The target is a SET domain-containing protein-lysine N-methyltransferase from a Methylobacteriaceae bacterium.

Target sequence (residues unprefixed): MQNSKNRIETDDFRGPVLGRTRVGRVANKGRGLIAAERIVAGEVIEQNLCLVLDLEEGRAIAATRLRHYVYLWEEAAAGDMLALAMGNLSFCNHSSRPNAKIELDKDRALVGLRAAQNIEAGAEVTIDYDYPLEFTVHE

Starting antibody Fv (heavy chain H:, light chain L:, each numbered sequentially): VH: EVQLQQSGPELEKPGASVKISCMASGYTSSKIVFNWVKQSNGKSLEWIGNIAKLLSVARYNQKFKDKATLTVDKSSSTAYMQLKSLTSEDSAVYYCARLSVDGKEYEAMDYWGQGTSVTVSS VL: DIVMTQSPATLSVTPGDRVSLSCRASQSDEYNFHWYQQKSHESPRLLIKYTYPVDIPSRFSGSGSGSDFTLSINSVEPEDVGVYYCQNAYGGIVTFGSGTKLEIK

Here is the predicted structure of the unmutated complex.
């Protein structure tokens, strides 16, 4: 029986949180993240897997347009680590009056957005790019 | 509310180096990107390059790659531009400008410093 | 290499005139076309991001698509004197037009 080599590990697997947003055009901003439905304060808006880039990879992409599409993952004396989130998350724009908050899950390599207030369908979802590095604690 | 404050005028001799600063205050982002722009003799603006505070990575216009060096102090949100091997062609007003944080796909400069005059005497 | 063609080089007008400034790029990321105003002894100021005004008087408007863009002023006022620059960004490289000087007769 050779099924063990193709077995999908089932423990601790959690799928991403998707389907509540779309990528759309936002005046004066280009593409941005748009709520596809009403989202209540405190709810998870989107959560997805990310690629955590090593320092050399981070420096390479920081010299390109990709610098605008990554999240700060970890601060270190040798250099900061960056993450490229999958799904729609990388299109989330900055606001000085954001309606969402970023949440990192280092154990599962996830980037997520949580509503900081009620967000109506069709509204842009925004964060403060100067967010603190806090980790989601799983219980 | 956002302000970019540049260092004062510079008078230098040919062959010298000069380092000018640009300090961001008000709302500043960890993702702030400082652009540097040259304006000589009231002519068109020339983009020198930019530097992102994130990872302190610079991108240069090829014309200026061997002339300018861009650095940033992350703790003070202050960008620096060093110009080396000065000639009279380097006499100009140099601006720093912030890349707009509203709409990251747009490479527009929404706040500008007051400019720094550099004069290279013959 | 991006060539930016901005015209006219100078506009001499009477207050109340309607004017149009033209900018064309040899290659374009259509959404990365922006307009700046520089008044005498001042730093440049972002007026229009793509075609959208950035907190400016309603007499200013931007239009265009592809590689051809226009800045319009419906009724010029004396305070509008200055130089207007278009800007393109393509492949992460920023290029400015040569400028249009707006002056009052």
């Amino acid at each position: 029986m050779q099924n063990s080599k193709n077995r999908i590990e089932t423990d601790d697997f959690r799928g991403p949180v998707l389907g509540r947003t779309r990528v759309g055009r936002v005046a004066n901003k280009g593409r941005g993240l748009i709520a596809a439905e009403r989202i209540v304060a405190g709810e998870v808006i989107e959560q997805n897997l990310c690629l955590v880039l090593d320092l050399e990879e981070g420096r390479a992409i920081a010299a390109t347009r990709l610098r605008h599409y990554v999240y700060l993952w970890e601060e270190a004396a040798a250099g900061d680590m960056l993450a490229l989130a999958m799904g729609n998350l990388s299109f989330c724009n900055h606001s000085s009056r954001p309606n969402a908050k970023i949440e990192l899950d280092k154990d599962r390599a996830l980037v997520g957005l949580r509503a900081a207030q009620n967000i109506e369908a069709g509204a842009e979802v925004t964060i403060d790019y100067d967010y603190p590095l806090e980790f989601t604690v799983h219980e | 509310e956002v302000q970019l404050q540049q260092s004062g005028p510079e008078l230098e001799k040919p062959g010298a180096s000069v380092k000018i600063s640009c300090m961001a205050s008000g709302y500043t982002s960890s993702k702030i990107v400082f652009n540097w722009v040259k304006q000589s003799n009231g002519k068109s603006l020339e983009w020198i390059g930019n530097i992102a505070k994130l990872l302190s990575v610079a991108r240069y216009n090829q014309k200026f790659k061997d002339k300018a060096t861009l650095t940033v102090d992350k703790s003070s949100s202050t960008a620096y531009m060093q110009l080396k091997s000065l000639t009279s062609e380097d006499s100009a007003v140099y601006y720093c400008a912030r890349l707009s944080v509203d709409g990251k796909e747009y490479e527009a400069m929404d706040y500008w410093g007051q400019g720094t005059s550099v004069t290279v005497s013959s | 290499d991006i060539v930016m063609t901005q015209s006219p080089a100078t506009l001499s007008v009477t207050p109340g005139d309607r004017v149009s400034l033209s900018c064309r790029a040899s290659q374009s990321d259509e959404y990365n076309f922006h307009w700046y105003q520089q008044k005498s002894h001042e730093s440049p100021r972002l007026l229009i991001k793509y075609t959208y005004p950035v907190d400016i008087p309603s007499r200013f408007s931007g239009s265009g698509s592809g590689s051809d863009f226009t800045l319009s002023i419906n009724s010029v006022e004396p305070e509008d004197v200055g130089v207007y620059y278009c800007q393109n960004a393509y492949g992460g490289i920023v290029t400015f037009g040569s400028g249009t000087k707006l002056e009052i007769k």

All structures and binding outcomes here are computed, not measured.

## Trial 1

Problem: Does H:A52F + H:D102E + L:Y52F reduce the starting binder's predicted affinity?

Solution: No, it raises it, and this variant becomes the current lead. In CDR-H2, the larger H:F52 reaches A62 as well as R67. In CDR-H3, H:D102 only grazes the target, whereas the longer glutamate forms a salt bridge with K29. In CDR-L2, L:F52 lies against A27 and N28, as the tyrosine does. No single edit can be credited.

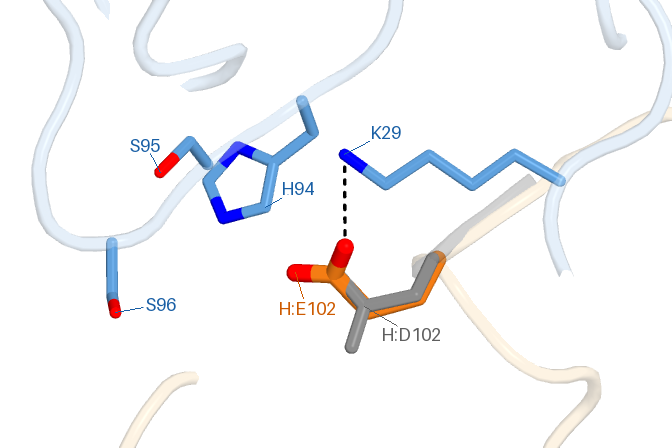
H:D102E near K29, H94, S95 and S96, with the old side chain gray, the new one orange and target residues blue. These views use one predicted model apiece and draw its polar contacts as dashes; only those that persist from model to model count as bonds in the text.

## Trial 2

Problem: Which is predicted to bind more tightly, the H:N50L variant or the current lead?

Solution: The variant, which becomes the current lead. This CDR-H2 position trades a hydrogen bond to R67 for packing against it, and H:E107 gains a salt bridge to the same arginine. Leucine may suit R67's hydrocarbon stem while leaving its charged tip to the glutamate.

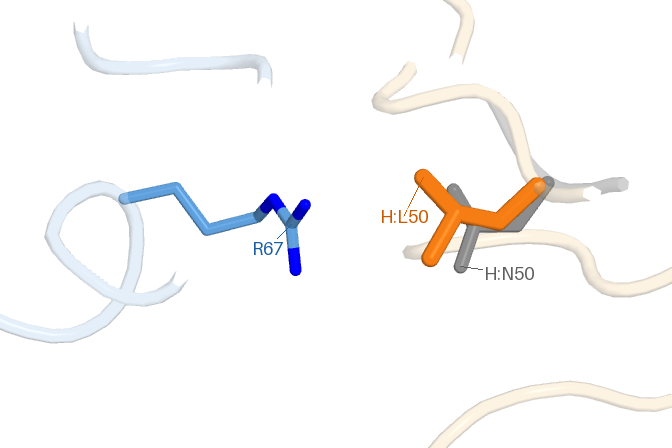
H:N50L beside R67.

## Trial 3

Problem: Does H:L55P + H:K104I + L:P53G weaken the modelled interaction?

Solution: Yes, greatly. In CDR-H2, H:L55 contacts G58, R59, A62, D80 and L82, while proline merely brushes A62. In CDR-H3, H:K104 hydrogen-bonds to Y129 and the backbones of H68, S90 and C92. Isoleucine still packs here but can bond only through its own backbone, to H68 and N93. L:G53 in CDR-L2 adds little. Either heavy-chain loss could be responsible.

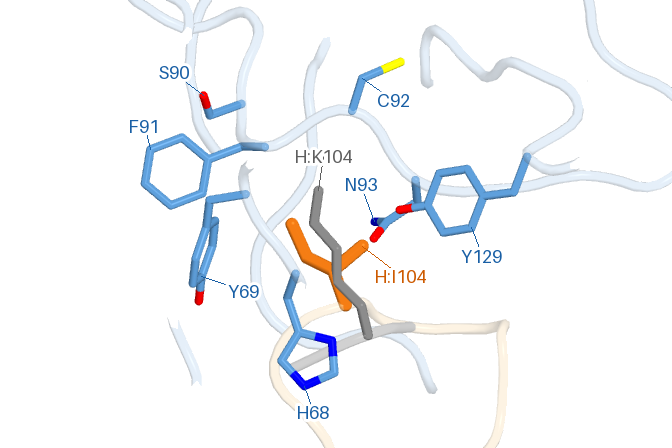
H:K104I among H68, Y69, S90, F91, C92, N93 and Y129.

## Trial 4

Problem: Is H:Y27S + H:V57Q + L:F52N worth synthesizing for tighter binding?

Solution: No, it is predicted to bind far worse. Serine in CDR-H1 gives up H:Y27's hydrogen bonds to H94 and D128. In CDR-H2, H:Q57 keeps valine's contacts with R59 and A62 but loses A63, while L:N52 loses A27. All three remove nonpolar surface, a plausible shared cost.

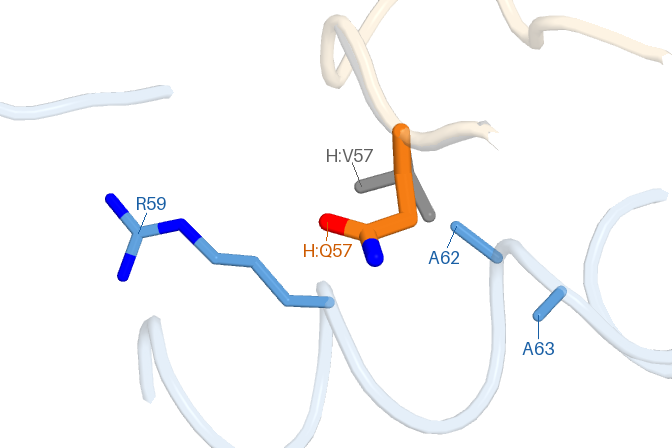
H:V57Q beside R59, A62 and A63.

## Trial 5

Problem: Does H:S29L + H:G103D + L:T51I reduce predicted affinity?

Solution: No, it stays about the same, so the current lead stands. H:L29 in CDR-H1 settles against H94 and D130, and H:D103 in CDR-H3 against K29, where serine and glycine make little contact. However, H:E102 loses its K29 salt bridge, so gains and losses may cancel. L:51 in CDR-L2 makes no lasting contact either way.

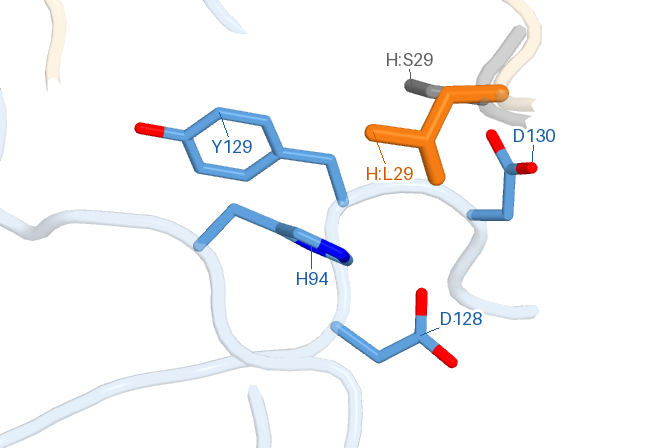
H:S29L near H94, D128, Y129 and D130.

## Trial 6

Problem: Which is expected to bind more tightly, H:F52E + H:G103Q + L:D29W or the current lead?

Solution: The current lead. H:E52 keeps A62 but loses the ring's packing on R67, and H:L50 also loses that arginine. In CDR-L1, tryptophan replaces L:D29's salt bridge to R65 with uncharged contact. H:Q103 gains contact with K29, apparently too little to compensate.

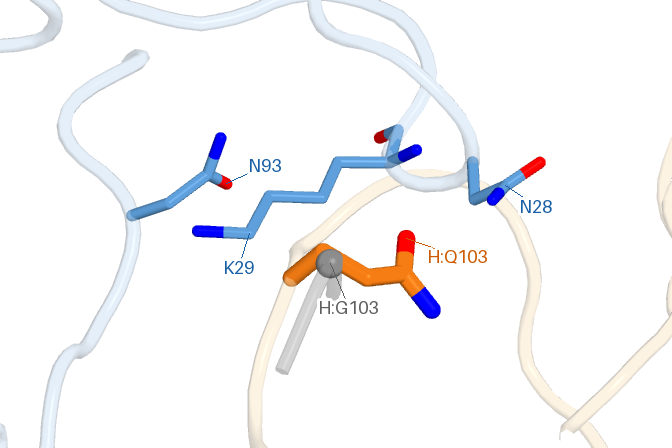
H:G103Q near N28, K29 and N93.

## Trial 7

Problem: Does H:S29L + H:G103D + L:A89N weaken the modelled interaction?

Solution: No, it is essentially unaffected, and the current lead stays. The heavy-chain edits repeat their contacts from trial 5, again with loss of the H:E102 salt bridge. L:89 in CDR-L3 has no stable contact as either residue. Extra packing need not bring a net gain.

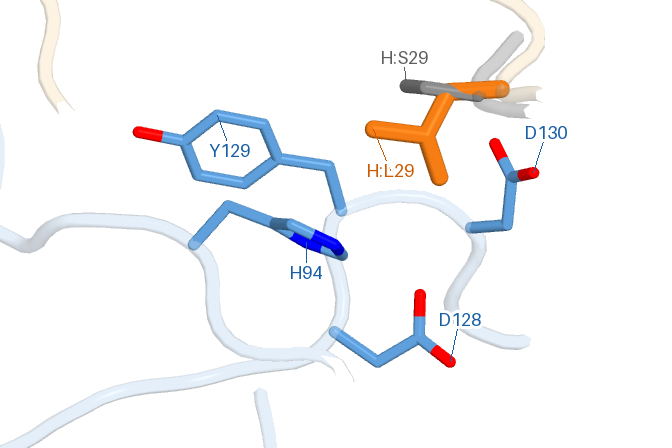
H:S29L near H94, D128, Y129 and D130.

## Trial 8

Problem: Is H:S100E + H:G103D + L:D55G worth synthesizing for tighter binding?

Solution: Likely yes: predicted binding improves, making this the current lead. H:D103 now hydrogen-bonds to the G30 backbone besides resting against K29. H:E102 exchanges its K29 salt bridge for a backbone hydrogen bond and packs against H94 and S95. Neither H:100 (CDR-H3) nor L:55 (CDR-L2) holds a contact before or after. Since H:G103D also appears in two neutral trials, its value may depend on the accompanying edits.

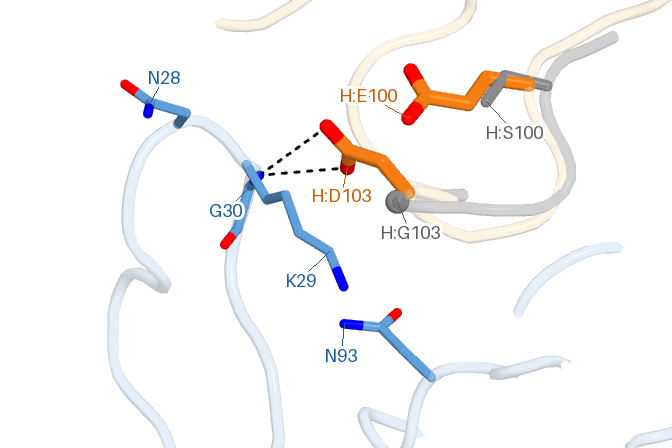
H:G103D and H:S100E, with N28, K29, G30 and N93.

## Trial 9

Problem: Does H:L50N + H:E100S + L:F52D reduce predicted affinity?

Solution: Yes, sharply. H:N50 returns to hydrogen-bonding with R67, undoing the edit favored in trial 2, and H:S100 stays clear of the target. L:D52 adds an R25 salt bridge and a hydrogen bond to the N28 backbone. Elsewhere, H:L55 and framework residue H:K74 lose D80. The new polar bonds do not rescue the combination.

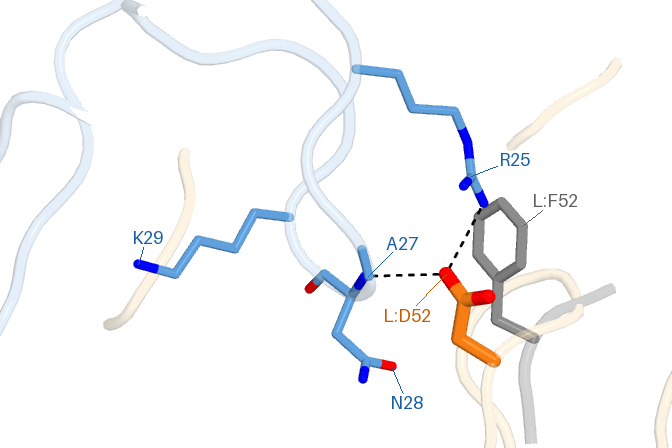
L:F52D near R25, A27, N28 and K29.

## Trial 10

Problem: Which is predicted to bind more tightly, the H:K104S variant or the current lead?

Solution: The current lead, by far. Lysine's stem lies against H68, Y69 and F91, while its amine can donate hydrogen bonds to backbone carbonyls. Serine retains only a bond from its own backbone to H68, and nearby H:E102 loses H94, S95 and S96. This lone edit isolates the importance of H:K104, which probably lies in both reach and charge.

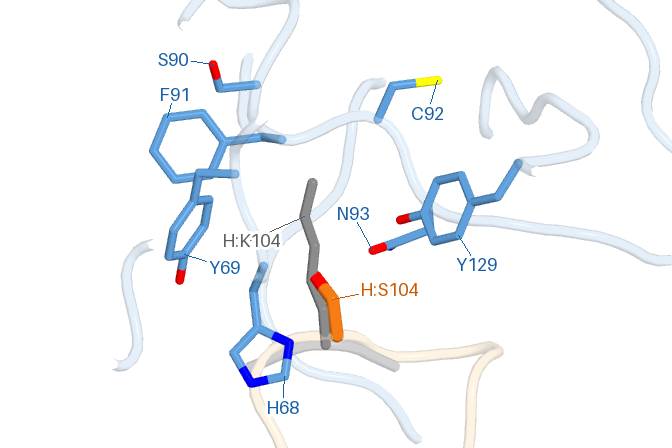
H:K104S among H68, Y69, S90, F91, C92, N93 and Y129.

## Trial 11

Problem: Does H:L55V + H:V57I + H:K104R weaken the modelled interaction?

Solution: Yes, severely. The shorter H:V55 keeps only L82 of leucine's partners. H:I57 preserves valine's contacts, and H:R104 preserves lysine's, although H:E102 loses its hold on K29, H94 and S95. Shortening H:55 is a plausible cause, but arginine's bulkier tip may also contribute.

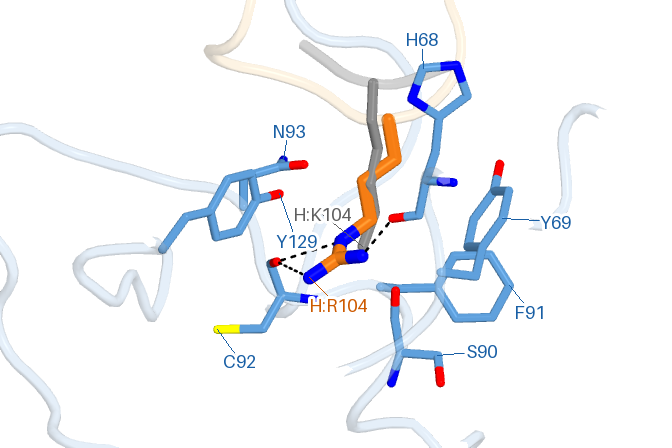
H:K104R among H68, Y69, S90, F91, C92, N93 and Y129.

## Trial 12

Problem: Is H:K104I + L:D29E + L:F52E worth synthesizing for tighter binding?

Solution: No, predicted binding is much poorer. L:E29 maintains the R65 salt bridge, and L:E52 still lies against N28. H:I104 again lacks lysine's side-chain hydrogen bonds, making it the likeliest cause given trial 10, though losing the L:F52 ring may matter too.

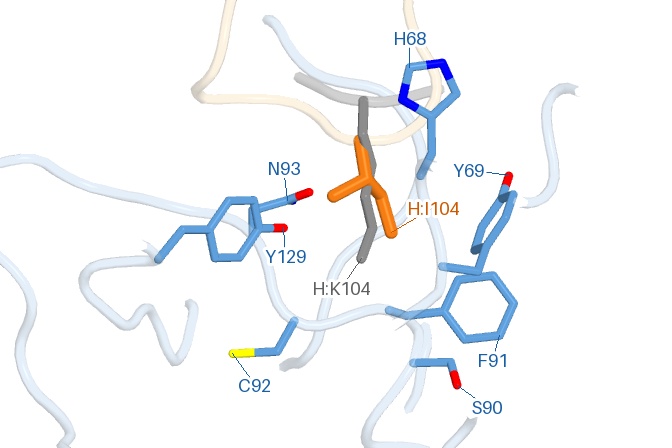
H:K104I among H68, Y69, S90, F91, C92, N93 and Y129.

## Trial 13

Problem: Does H:K31Q reduce predicted affinity?

Solution: Yes, it does. In CDR-H1, H:K31 hydrogen-bonds to the V70 backbone and rests against Y129. Glutamine instead bonds to the Y129 backbone, and H:E102 loses H94, S95 and S96. A shorter, neutral donor seems unable to bridge V70 and Y129.

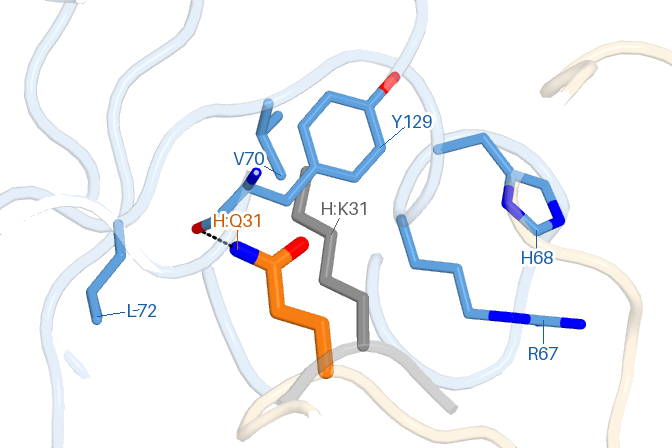
H:K31Q near R67, H68, V70, L72 and Y129.

## Trial 14

Problem: Which is expected to bind more tightly, the L:K49Y variant or the current lead?

Solution: The current lead. Framework residue L:K49 hydrogen-bonds to the N28 backbone, whereas tyrosine only skims N28, K29 and G30. H:E105 also loses its hydrogen bond to Y69. A flexible amine probably suits this exposed backbone better than a rigid ring does.

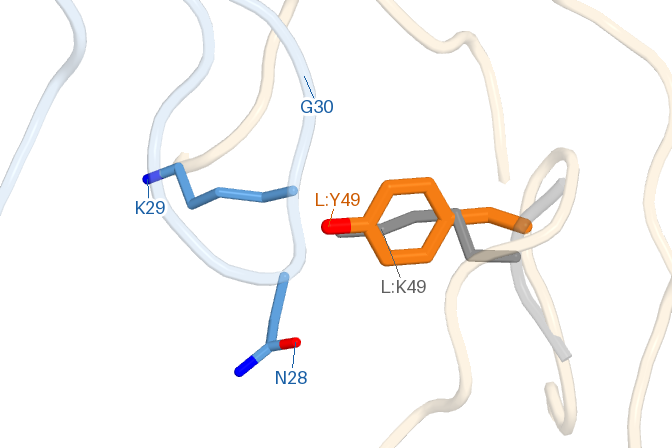
L:K49Y near N28, K29 and G30.

## Trial 15

Problem: Does H:S29L + H:D103E + H:E107Y weaken the modelled interaction?

Solution: Yes, markedly. H:L29 adds packing with H94, Y129 and D130, but the longer H:E103 loses aspartate's bond to G30. In CDR-H3, H:Y107 stays against R65 and H68 yet forfeits glutamate's R67 salt bridge and H68 hydrogen bond. Since H:S29L appears tolerated in trials 5 and 7, the lost polar bonds are the likelier cause.

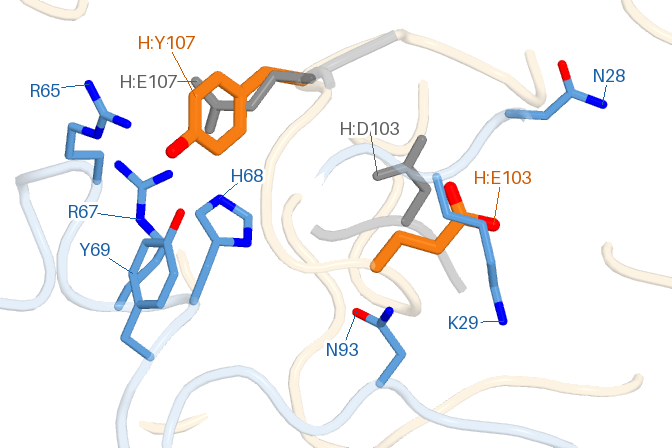
H:E107Y and H:D103E, with N28, K29, R65, R67, H68, Y69 and N93.

## What this target wants

The best design comes from trial 8 and is predicted to bind far better than the start. It carries H:N50L + H:A52F + H:S100E + H:D102E + H:G103D + L:Y52F + L:D55G.

Final sequence: VH: EVQLQQSGPELEKPGASVKISCMASGYTSSKIVFNWVKQSNGKSLEWIGLIFKLLSVARYNQKFKDKATLTVDKSSSTAYMQLKSLTSEDSAVYYCARLEVEDKEYEAMDYWGQGTSVTVSS VL: DIVMTQSPATLSVTPGDRVSLSCRASQSDEYNFHWYQQKSHESPRLLIKYTFPVGIPSRFSGSGSGSDFTLSINSVEPEDVGVYYCQNAYGGIVTFGSGTKLEIK

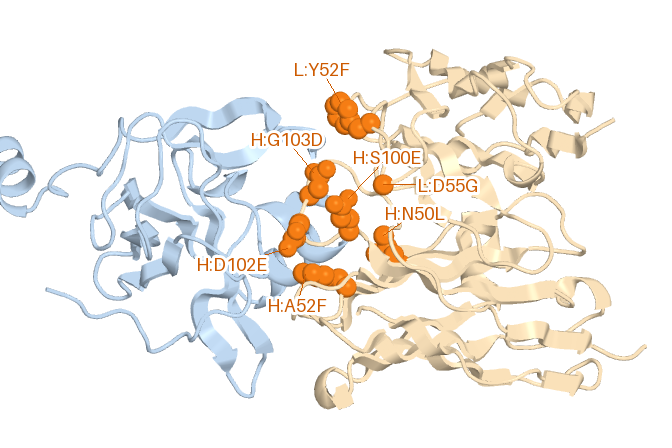
The final complex, with the target pale blue, the binder pale orange and side chains that differ from the start as orange spheres.

The predictions favor lysines that reach the target's backbone, above all H:K104, followed by H:K31 and L:K49. They also favor leucine at H:50 against R67. Single edits support each of these choices.

With evidence only from combined edits, they favor nonpolar H:F52, H:L55 and H:V57 along the helical surface from G58 to R67, plus aromatic H:Y27 at H94 and L:F52 at N28. Acidic residues fit at H:E107 and L:D29, facing R67 and R65, and at H:E102 and H:D103 beside K29. H:E105 pairs with R31 in the final model but is never varied.

The models argue against replacing the three lysines, shortening H:L55, removing the H:E107 charge or exchanging those aromatic rings for polar side chains. An added contact is not enough on its own, so check what the neighboring residues lose.